Mutating an antibody Fv against the ITK SH2 domain

The target is the SH2 domain of human tyrosine-protein kinase ITK/TSK: WYNKSISRDKAEKLLLDTGKEGAFMVRDSRTAGTYTVSVFTKAVVSENNPCIKHYHIKETNDNPKRYYVAEKYVFDSIPLLINYHQHNGGGLVTRLRYPV

The starting Fv, numbered sequentially along each chain (H: heavy, L: light, target residues unprefixed), is: VH: QVQLVQSGAEVKKPGASVKVSCKASGYTFTNHFINWVRQATGQGLEWMGWMDLRWDDTGYAQKFQGRVTMTRNTSISTAYMELSSLRSEDTAVYYCARDRGGAPSEDEDNEEVWGQGTTVTVSS VL: QSVLTQPPSVSAAPGQKVTISCSGSSSNIGNNFVYWYQQLPGTAPKLLIYSNNERPSGIPDRFSGSKSGTSATLGITGLQTGDEADYYCGTNDTSSPYVYVFGGGTKLTVL

The predicted pose of the binder on its target:
């Protein structure tokens, strides 16, 4: 599910082309060393207006640092974060169902 | 403008149930969690539970487990909290709140918003 | 007794600085984000600080938050009479599945 060095616009195109609710990827953010989860959904506007949601993966100030997209759900690693949100909504618009 | 408007004051007898409503406006209702918090007169805040409005998932404080039910009707953007087997110590102001615990996308607002509160009085 | 311990009251004169402490444990403050709330008399609570030290839009920078170990602190500088309120800390507690806890509250009096 990790797509290194892909732009936001290219990620949107790839996810839109899938047409699958919950198609997702992790990509590099604009700030080096940080990551974004991008996911396809039809649930926000309508089935005729699908969209891509971009969630910045944030880090805590802990040592070692922890990772989250929603403040309620904090994880020791990005793989654990992704695994949780594949099985649970956890504040996301949709589950992360189909890795791209 | 993001707003939560709660139902009016209730007077109940011990053993009855109360159902408080919380109507949301100004945002996509299912994108956020709703929390329920109560406060007895002269007392602190007490968290009762939360609800993921999209996935219909709930979490209740242990104290209320078995007596509280949180539901929603997404077609009218309204959350509900029902508390059964009421006692005099359940007399309080009940608040709903949209929290920041949801995952805001890069393009969405993530402000916490509270309802105005609903006074529930339990007396014989 | 509350899981999160706050002093019951604090007071200071207008223009002064005050701090409000919140003491907890590793299962709450130690491992989770701390939030601070202001409750003016007769009103619903309002979020002042989230994620330990971040301010929502519209909260002036004279309100600050910090966290060290299992303790958190709300700082208020340039006290105004309108700051007279109850202040609560809150956080998740991971000793059971995803519960939230509030501190007992601190009444701030501006004399």
């Amino acid at each position: 599910w990790y797509n290194k060095s892909i732009s936001r616009d290219k990620a949107e195109k790839l996810l839109l082309d899938t047409g699958k609710e919950g198609a997702f990827m992790v990509r590099d953010s604009r700030t080096a060393g940080t990551y974004t989860v991008s996911v396809f959904t039809k649930a926000v506007v309508s089935e005729n207006n699908p969209c891509i949601k971009h969630y910045h993966i944030k880090e805590t100030n802990d040592n070692p640092k922890r990772y989250y997209v929603a403040e309620k759900y904090v994880f020791d690693s990005i793989p654990l974060l992704i695994n949780y949100h594949q099985h649970n909504g956890g504040g996301l618009v949709t589950r992360l169902r189909y890795p791209v | 403008q993001v707003q939560l408007v709660q139902s009016g004051a209730e007077v109940k007898k011990p053993g009855a149930s109360v159902k408080v409503s919380c109507k949301a406006s100004g945002y996509t209702f299912t994108n956020h969690f709703i929390n329920w918090v109560r406060q007895a007169t002269g007392q602190g805040l007490e968290w009762m539970g939360w609800m993921d409005l999209r996935w219909d998932d709930t979490g209740y404080a242990q104290k209320f487990q078995g007596r509280v039910t949180m539901t929603r009707n997404t077609s009218i953007s309204t959350a509900y909290m029902e508390l059964s087997s009421l006692r005099s110590e359940d007399t309080a102001v009940y608040y709903c709140a949209r929290d920041r615990g949801g995952a805001p996308s890069e393009d969405e607002d993530n402000e916490e918003v509270w309802g105005q509160g609903t006074t529930v009085t339990v007396s014989s | 007794q509350s899981v999160l311990t706050q002093p019951p009251s604090v007071s200071a004169a207008p223009g002064q600085k005050v701090t409000i402490s919140c003491s907890g444990s590793s299962s709450n403050i130690g491992n989770n984000f701390v939030y601070w709330y202001q409750q003016l008399p007769g009103t619903a609570p309002k979020l002042l600080i989230y994620s330990n030290n971040e301010r929502p839009s519209g909260i002036p920078d004279r309100f600050s938050g910090s966290k060290s170990g299992t303790s958190a602190t709300l700082g208020i500088t340039g006290l105004q009479t309108g700051d007279e309120a109850d202040y609560y800390c809150g956080t998740n507690d991971t000793s059971s599945p995803y519960v939230y806890v509030f501190g007992g509250g601190t009444k701030l009096t501006v004399l």

Every structure and binding verdict here comes from computation, and none is measured.

Problem. Does L:N52S compromise recognition of the target?

Solution. No, predicted recognition is about the same. Neither asparagine nor serine at this CDR-L2 position keeps a contact with the target. Elsewhere, H:D52 gains a hydrogen bond to the G91 backbone, while L:F33 and L:S51 let go of E71. The starting design remains the incumbent.

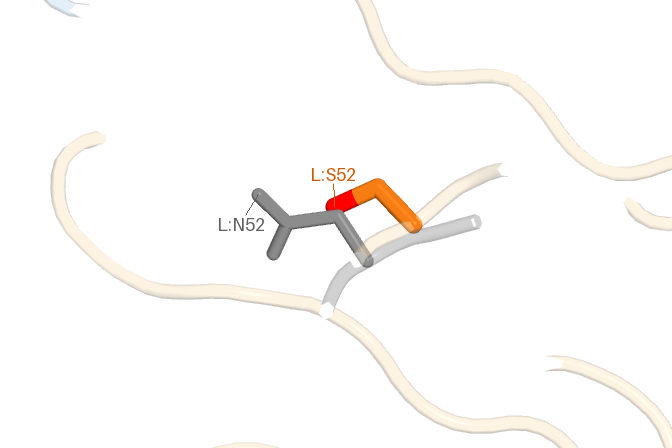
L:N52S has no target residue near enough to draw; close-ups show old side chains in gray, new ones in orange and target residues in blue. Here and below, any dashes link polar atoms that lie close in one sampled model; the discussion ignores those that don't recur across predictions.

Problem. What binding outcome is expected from H:D56G with L:V99T?

Solution. Binding is likely comparable to that of the incumbent, which stays. These CDR-H2 and CDR-L3 positions make no lasting target contact before or after mutation. H:T28 picks up V45 and H:F33 picks up G90, but the salt bridge from H:E108 to K53 is lost.

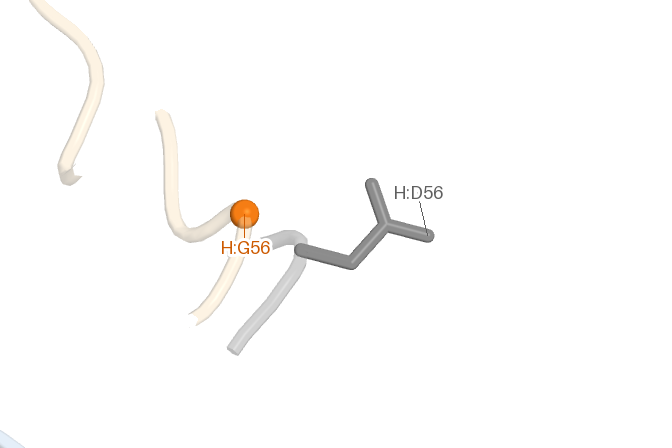
H:D56G, with no target residue in drawing range.

Problem. Should H:A103V, H:P104F, H:E106P and L:N32Y together be considered a gain-of-binding variant?

Solution. No, predicted binding falls sharply, and the variant is dropped. In the incumbent's CDR-H3, H:A103 nestles against Y55, V69 and A70, while H:E106 forms a salt bridge with R8 and a backbone hydrogen bond with H54. H:P104 and L:N32 only graze the target. Proline removes both a charge and a backbone NH, and valine may crowd the alanine's site, but the variant has no reliable pose and no single mutation can be blamed.

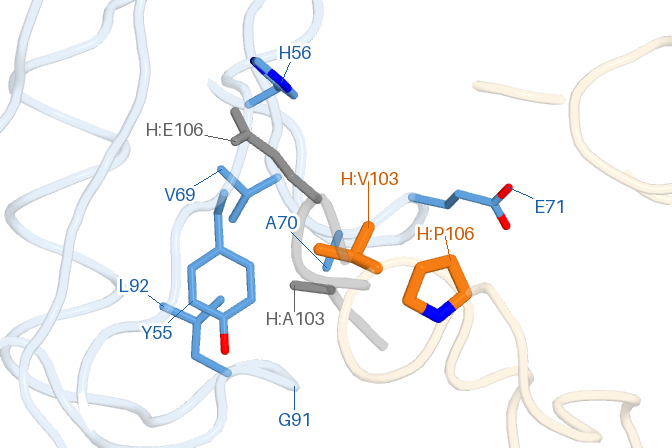
H:A103V and H:E106P, with target residues including Y55, V69, A70 and G91.

Problem. Is binding better after H:N31D, H:D57E, L:N52S and L:E54N, or not?

Solution. Better, yes, in the prediction. H:N31 in CDR-H1 brushes G91, and the aspartate also brushes K53, whose positive charge may attract it. The other three positions, in CDR-H2 and CDR-L2, hold no stable contact either way. The contacts explain little, so credit belongs to the set, and all four mutations enter the new incumbent.

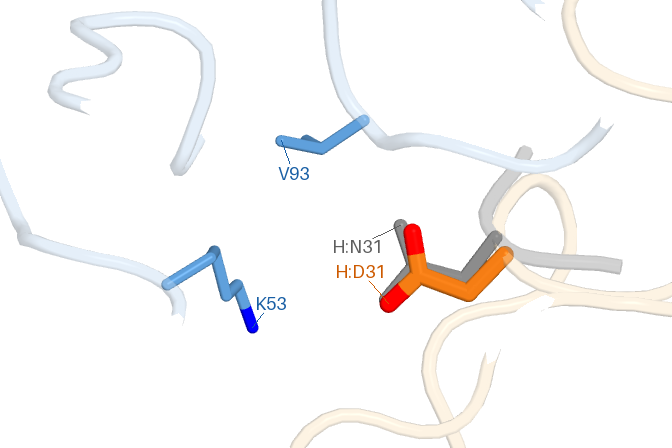
H:N31D, with target K53 and V93.

Problem. Do H:W55G, H:P104V, H:S105N and L:F33T compromise recognition?

Solution. No, modelled recognition is essentially unaffected. Glycine gives up the contacts of H:W55 in CDR-H2 with G89, L92, T94 and R95. In CDR-L1, threonine keeps T60 but loses Y68 and E71, and in CDR-H3 valine touches as lightly as proline. New hydrogen bonds may compensate: H:N105 to the H54 backbone, H:R54 to the L92 backbone and H:E57 to Y73. The incumbent stands.

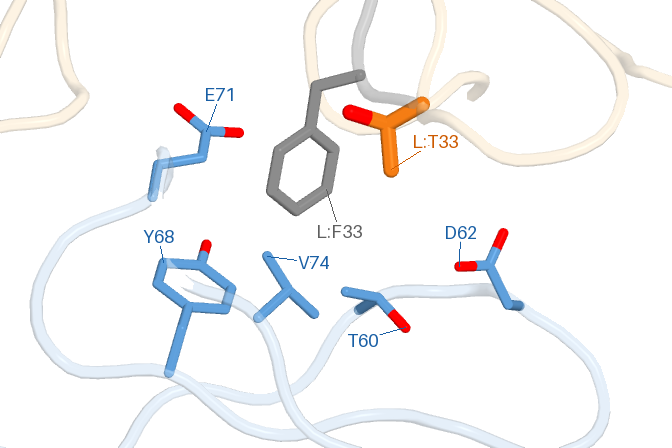
L:F33T, with target T60, D62, Y68, E71 and V74.

Problem. How are H:W55F, H:G101D, H:A103Y and H:S105E expected to fare against the incumbent?

Solution. Binding is likely much impaired, and none is kept. In the incumbent, H:G101 bonds backbone to backbone with K72, H:A103 fits against Y55, V69 and A70, and H:S105 skims K53, H54 and Y55. Added bulk and charge may disrupt this close approach, while phenylalanine shrinks the ring at H:55. With no trustworthy pose for the variant, these remain guesses.

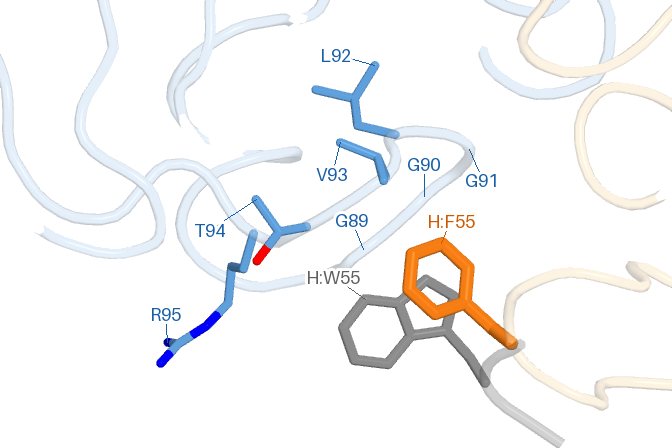
H:W55F, with the target stretch from G89 to R95.

Problem. Does L:F33Y with L:Y98Q count as a gain-of-binding variant?

Solution. No, it is predicted to lose binding. L:F33 rests against T60, Y68 and E71, whereas tyrosine meets T60 and V74. In CDR-L3, glutamine loses the light touch of L:Y98 on K72. Other contacts shift too, including the loss of H:W55 packing against R95. Either mutation could be responsible, and the incumbent keeps both original residues.

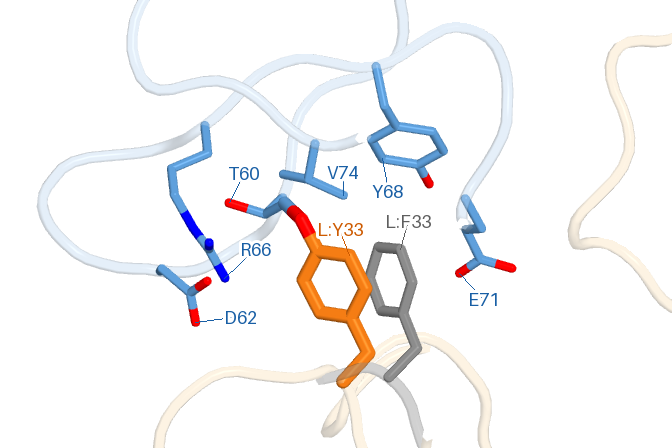
L:F33Y, with target residues including T60, Y68, E71 and V74.

Problem. Is binding better after H:S105D, or not?

Solution. It is not: computed binding is far worse. The serine in CDR-H3 only skims K53, H54 and Y55, yet aspartate leaves no dependable model of the complex. Those light contacts do not explain the fall. Perhaps another carboxylate beside H:E106, H:D107 and H:E108 unsettles the loop or is costly to strip of water, despite the nearby target lysine. Serine stays.

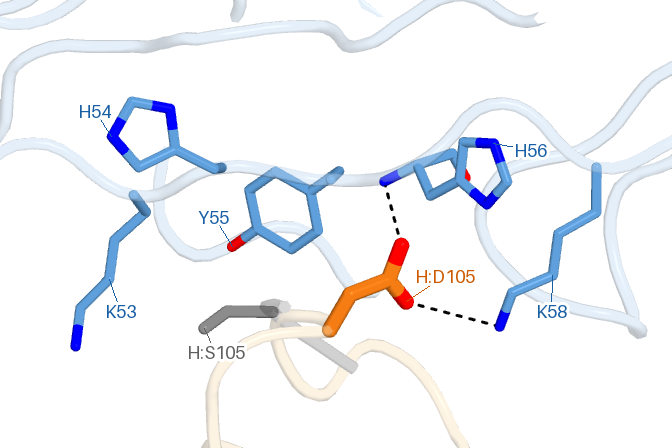
H:S105D, with target K53, H54, Y55, H56 and K58.

Problem. Is recognition compromised by H:R100M, H:A103V, L:Y98F and L:V99T?

Solution. Yes, severely so in the prediction, and the incumbent holds. Methionine cannot form the salt bridge that H:R100 makes with E71, while the two CDR-L3 positions have little or no contact to lose. The variant cannot be placed with confidence. Every variant that enlarges H:A103 has fared badly, which suggests a tight space by Y55 and V69, although other mutations always accompany the change.

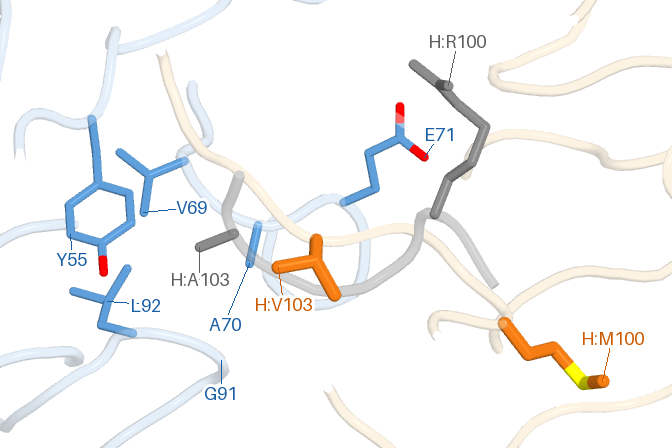
H:A103V and H:R100M, with target residues including Y55, V69, A70 and E71.

Problem. What is the expected outcome of H:G101Y with H:E106N?

Solution. Binding is likely far weaker, so both are discarded. In the incumbent, H:E106 pairs with R8 and R27, hydrogen-bonds to T36 and lies against H54. Asparagine is shorter and has no charge to offer the arginines. Tyrosine may also distort the backbone that lets H:G101 bond to K72. No convincing pose emerges, and the two effects cannot be separated.

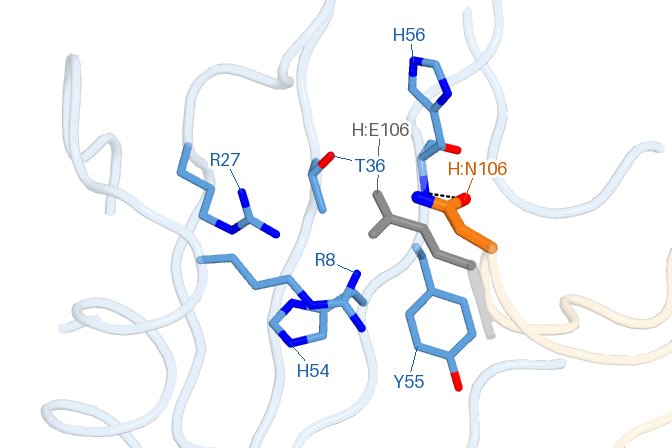
H:E106N, with target residues including R8, R27, T36 and H54.

Problem. Should H:R54F be considered a gain-of-binding variant?

Solution. No, it suffers a large predicted loss, and arginine stays. H:R54 in CDR-H2 leans on V93 without forming a salt bridge to the target, and with phenylalanine the complex has no reliable pose. A flexible, charged side chain may suit this spot better than a rigid ring, even beside a hydrophobic partner, though that contact hardly accounts for the size of the loss.

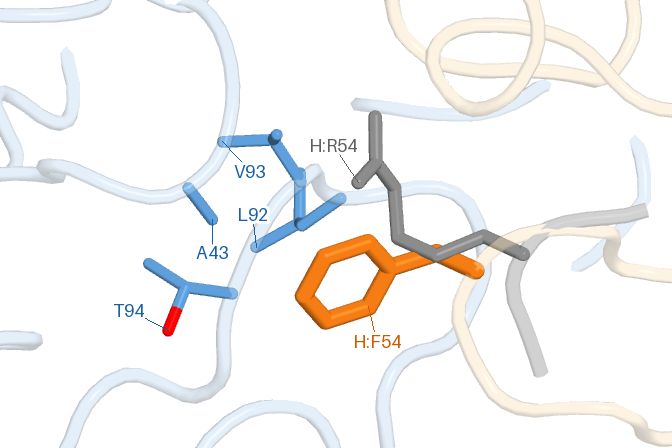
H:R54F, with target A43, L92, V93 and T94.

Problem. Is binding better after H:P104I and H:E112D, or not?

Solution. Far better, according to the prediction, and this CDR-H3 pair joins the incumbent. Isoleucine grazes Y55 and V69 much as proline does, and H:112 has no lasting contact as either acid. H:A103 trades A70 for G91, H:E57 bonds to Y73 as H:F33 leaves it, and H:R100 loses its salt bridge with E71. Removing proline's constraint may let the loop settle better, but neither mutation is tested alone and the contacts offer no clear explanation.

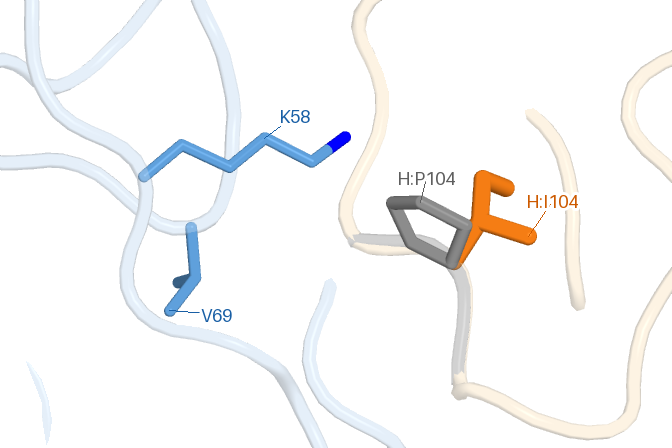
H:P104I, with target K58 and V69.

Problem. Do H:F33T, H:R54I, H:G102Y and H:E106N compromise recognition?

Solution. Yes, predicted recognition is badly compromised, and the incumbent is unchanged. The mutations remove the CDR-H1 ring that lies on K72 and G91, the arginine against V93 and a charge paired with R8. They also put a bulky ring where glycine passes V69 and A70. Any of these could matter, and there is no credible pose to inspect.

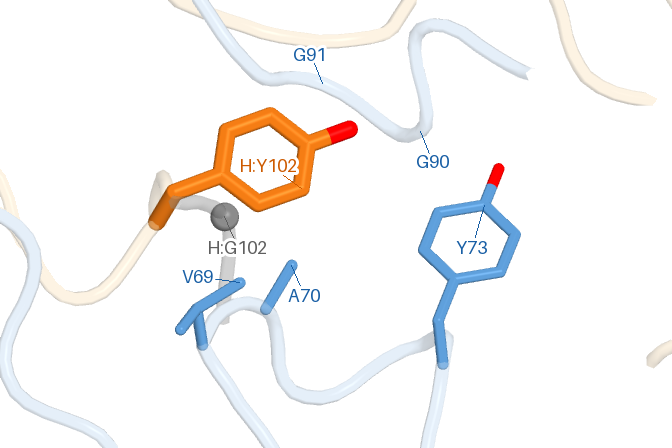
H:G102Y, with target V69, A70, Y73, G90 and G91.

Problem. How is H:R100K expected to bind relative to the incumbent?

Solution. Binding is likely slightly improved, and the variant becomes the incumbent. This CDR-H3 arginine has already lost its hold on E71, and lysine keeps the positive charge without making a stable contact either. The hydrogen bond from H:E57 to Y73 disappears. The contacts do not explain the small gain.

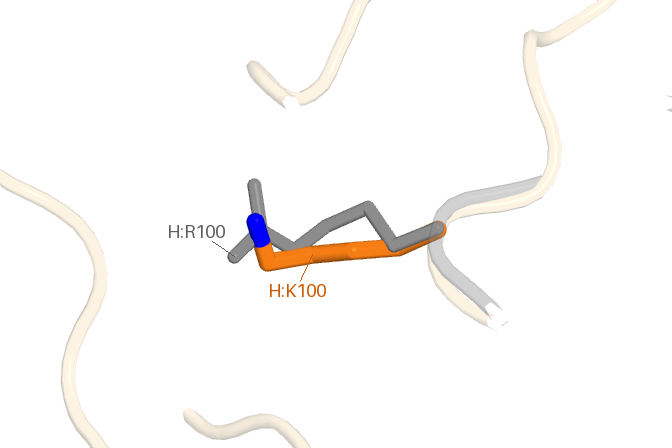
H:R100K, with no target residue close enough to show.

Problem. Is H:R54W a gain-of-binding variant?

Solution. No, it loses predicted binding and is set aside. Tryptophan keeps the packing against V93, adds a hydrogen bond to its backbone and reaches A43 and V45. Elsewhere, H:E106 gains R27 and L:Y98 gains K72, while H:A103 loses L92. More contacts need not make a better design: as with phenylalanine, a rigid ring or the missing charge may carry a cost.

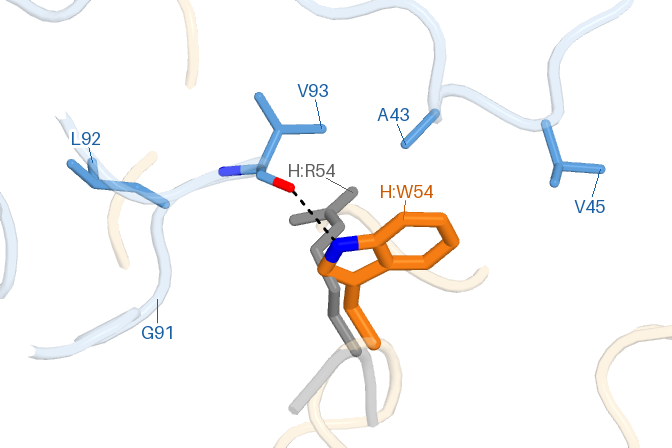
H:R54W, with target A43, V45, G91, L92 and V93.

The best design overall carries H:N31D, H:D57E, H:R100K, H:P104I, H:E112D, L:N52S and L:E54N. Its interface is confidently modelled, and it is predicted to bind far better than the start.

Its sequence is: VH: QVQLVQSGAEVKKPGASVKVSCKASGYTFTDHFINWVRQATGQGLEWMGWMDLRWDETGYAQKFQGRVTMTRNTSISTAYMELSSLRSEDTAVYYCARDKGGAISEDEDNEDVWGQGTTVTVSS VL: QSVLTQPPSVSAAPGQKVTISCSGSSSNIGNNFVYWYQQLPGTAPKLLIYSSNNRPSGIPDRFSGSKSGTSATLGITGLQTGDEADYYCGTNDTSSPYVYVFGGGTKLTVL

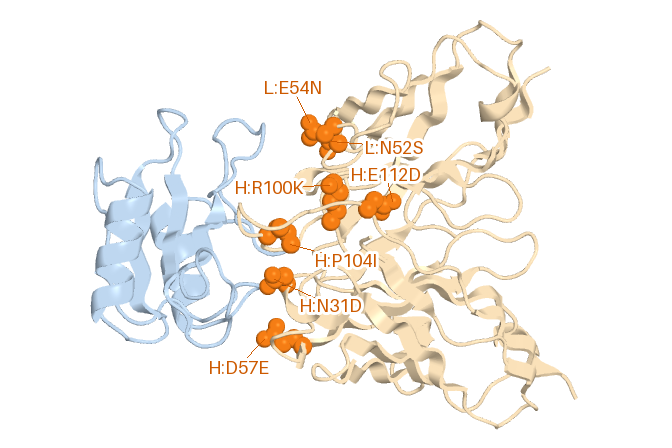
The whole final complex, with the target in pale blue, the binder in pale orange and side chains that differ from the start as orange spheres.

The predictions favor a CDR-H3 that lies close along this target, with small residues at H:101 to H:103. H:G101 bonds to the E71 backbone, and H:A103 fits against Y55, V69, G91 and L92. They also favor a neutral polar residue at H:105, followed by the acids H:E106 and H:D107 facing R8. The largest predicted gain comes from H:I104 and H:D112 together, although neither makes much direct contact.

Around that loop, the favored design sets aromatic rings on the target: H:F33 and H:W50 on K72, H:W55 on G89, T94 and R95, and L:F33 on T60, Y68 and E71. The last two rings prove replaceable in one combined variant. H:R54 rests on V93, while polar side chains supply hydrogen bonds, from H:D52 to G91, from L:Y35 and L:S51 to E71, and from L:N92 to K72.

The predictions most clearly disfavor phenylalanine or tryptophan at H:54 and aspartate at H:105, each tested alone. On the weaker evidence of combined mutations, they also disfavor enlarging H:101 to H:103, removing the charge at H:106, and pairing L:F33Y with L:Y98Q.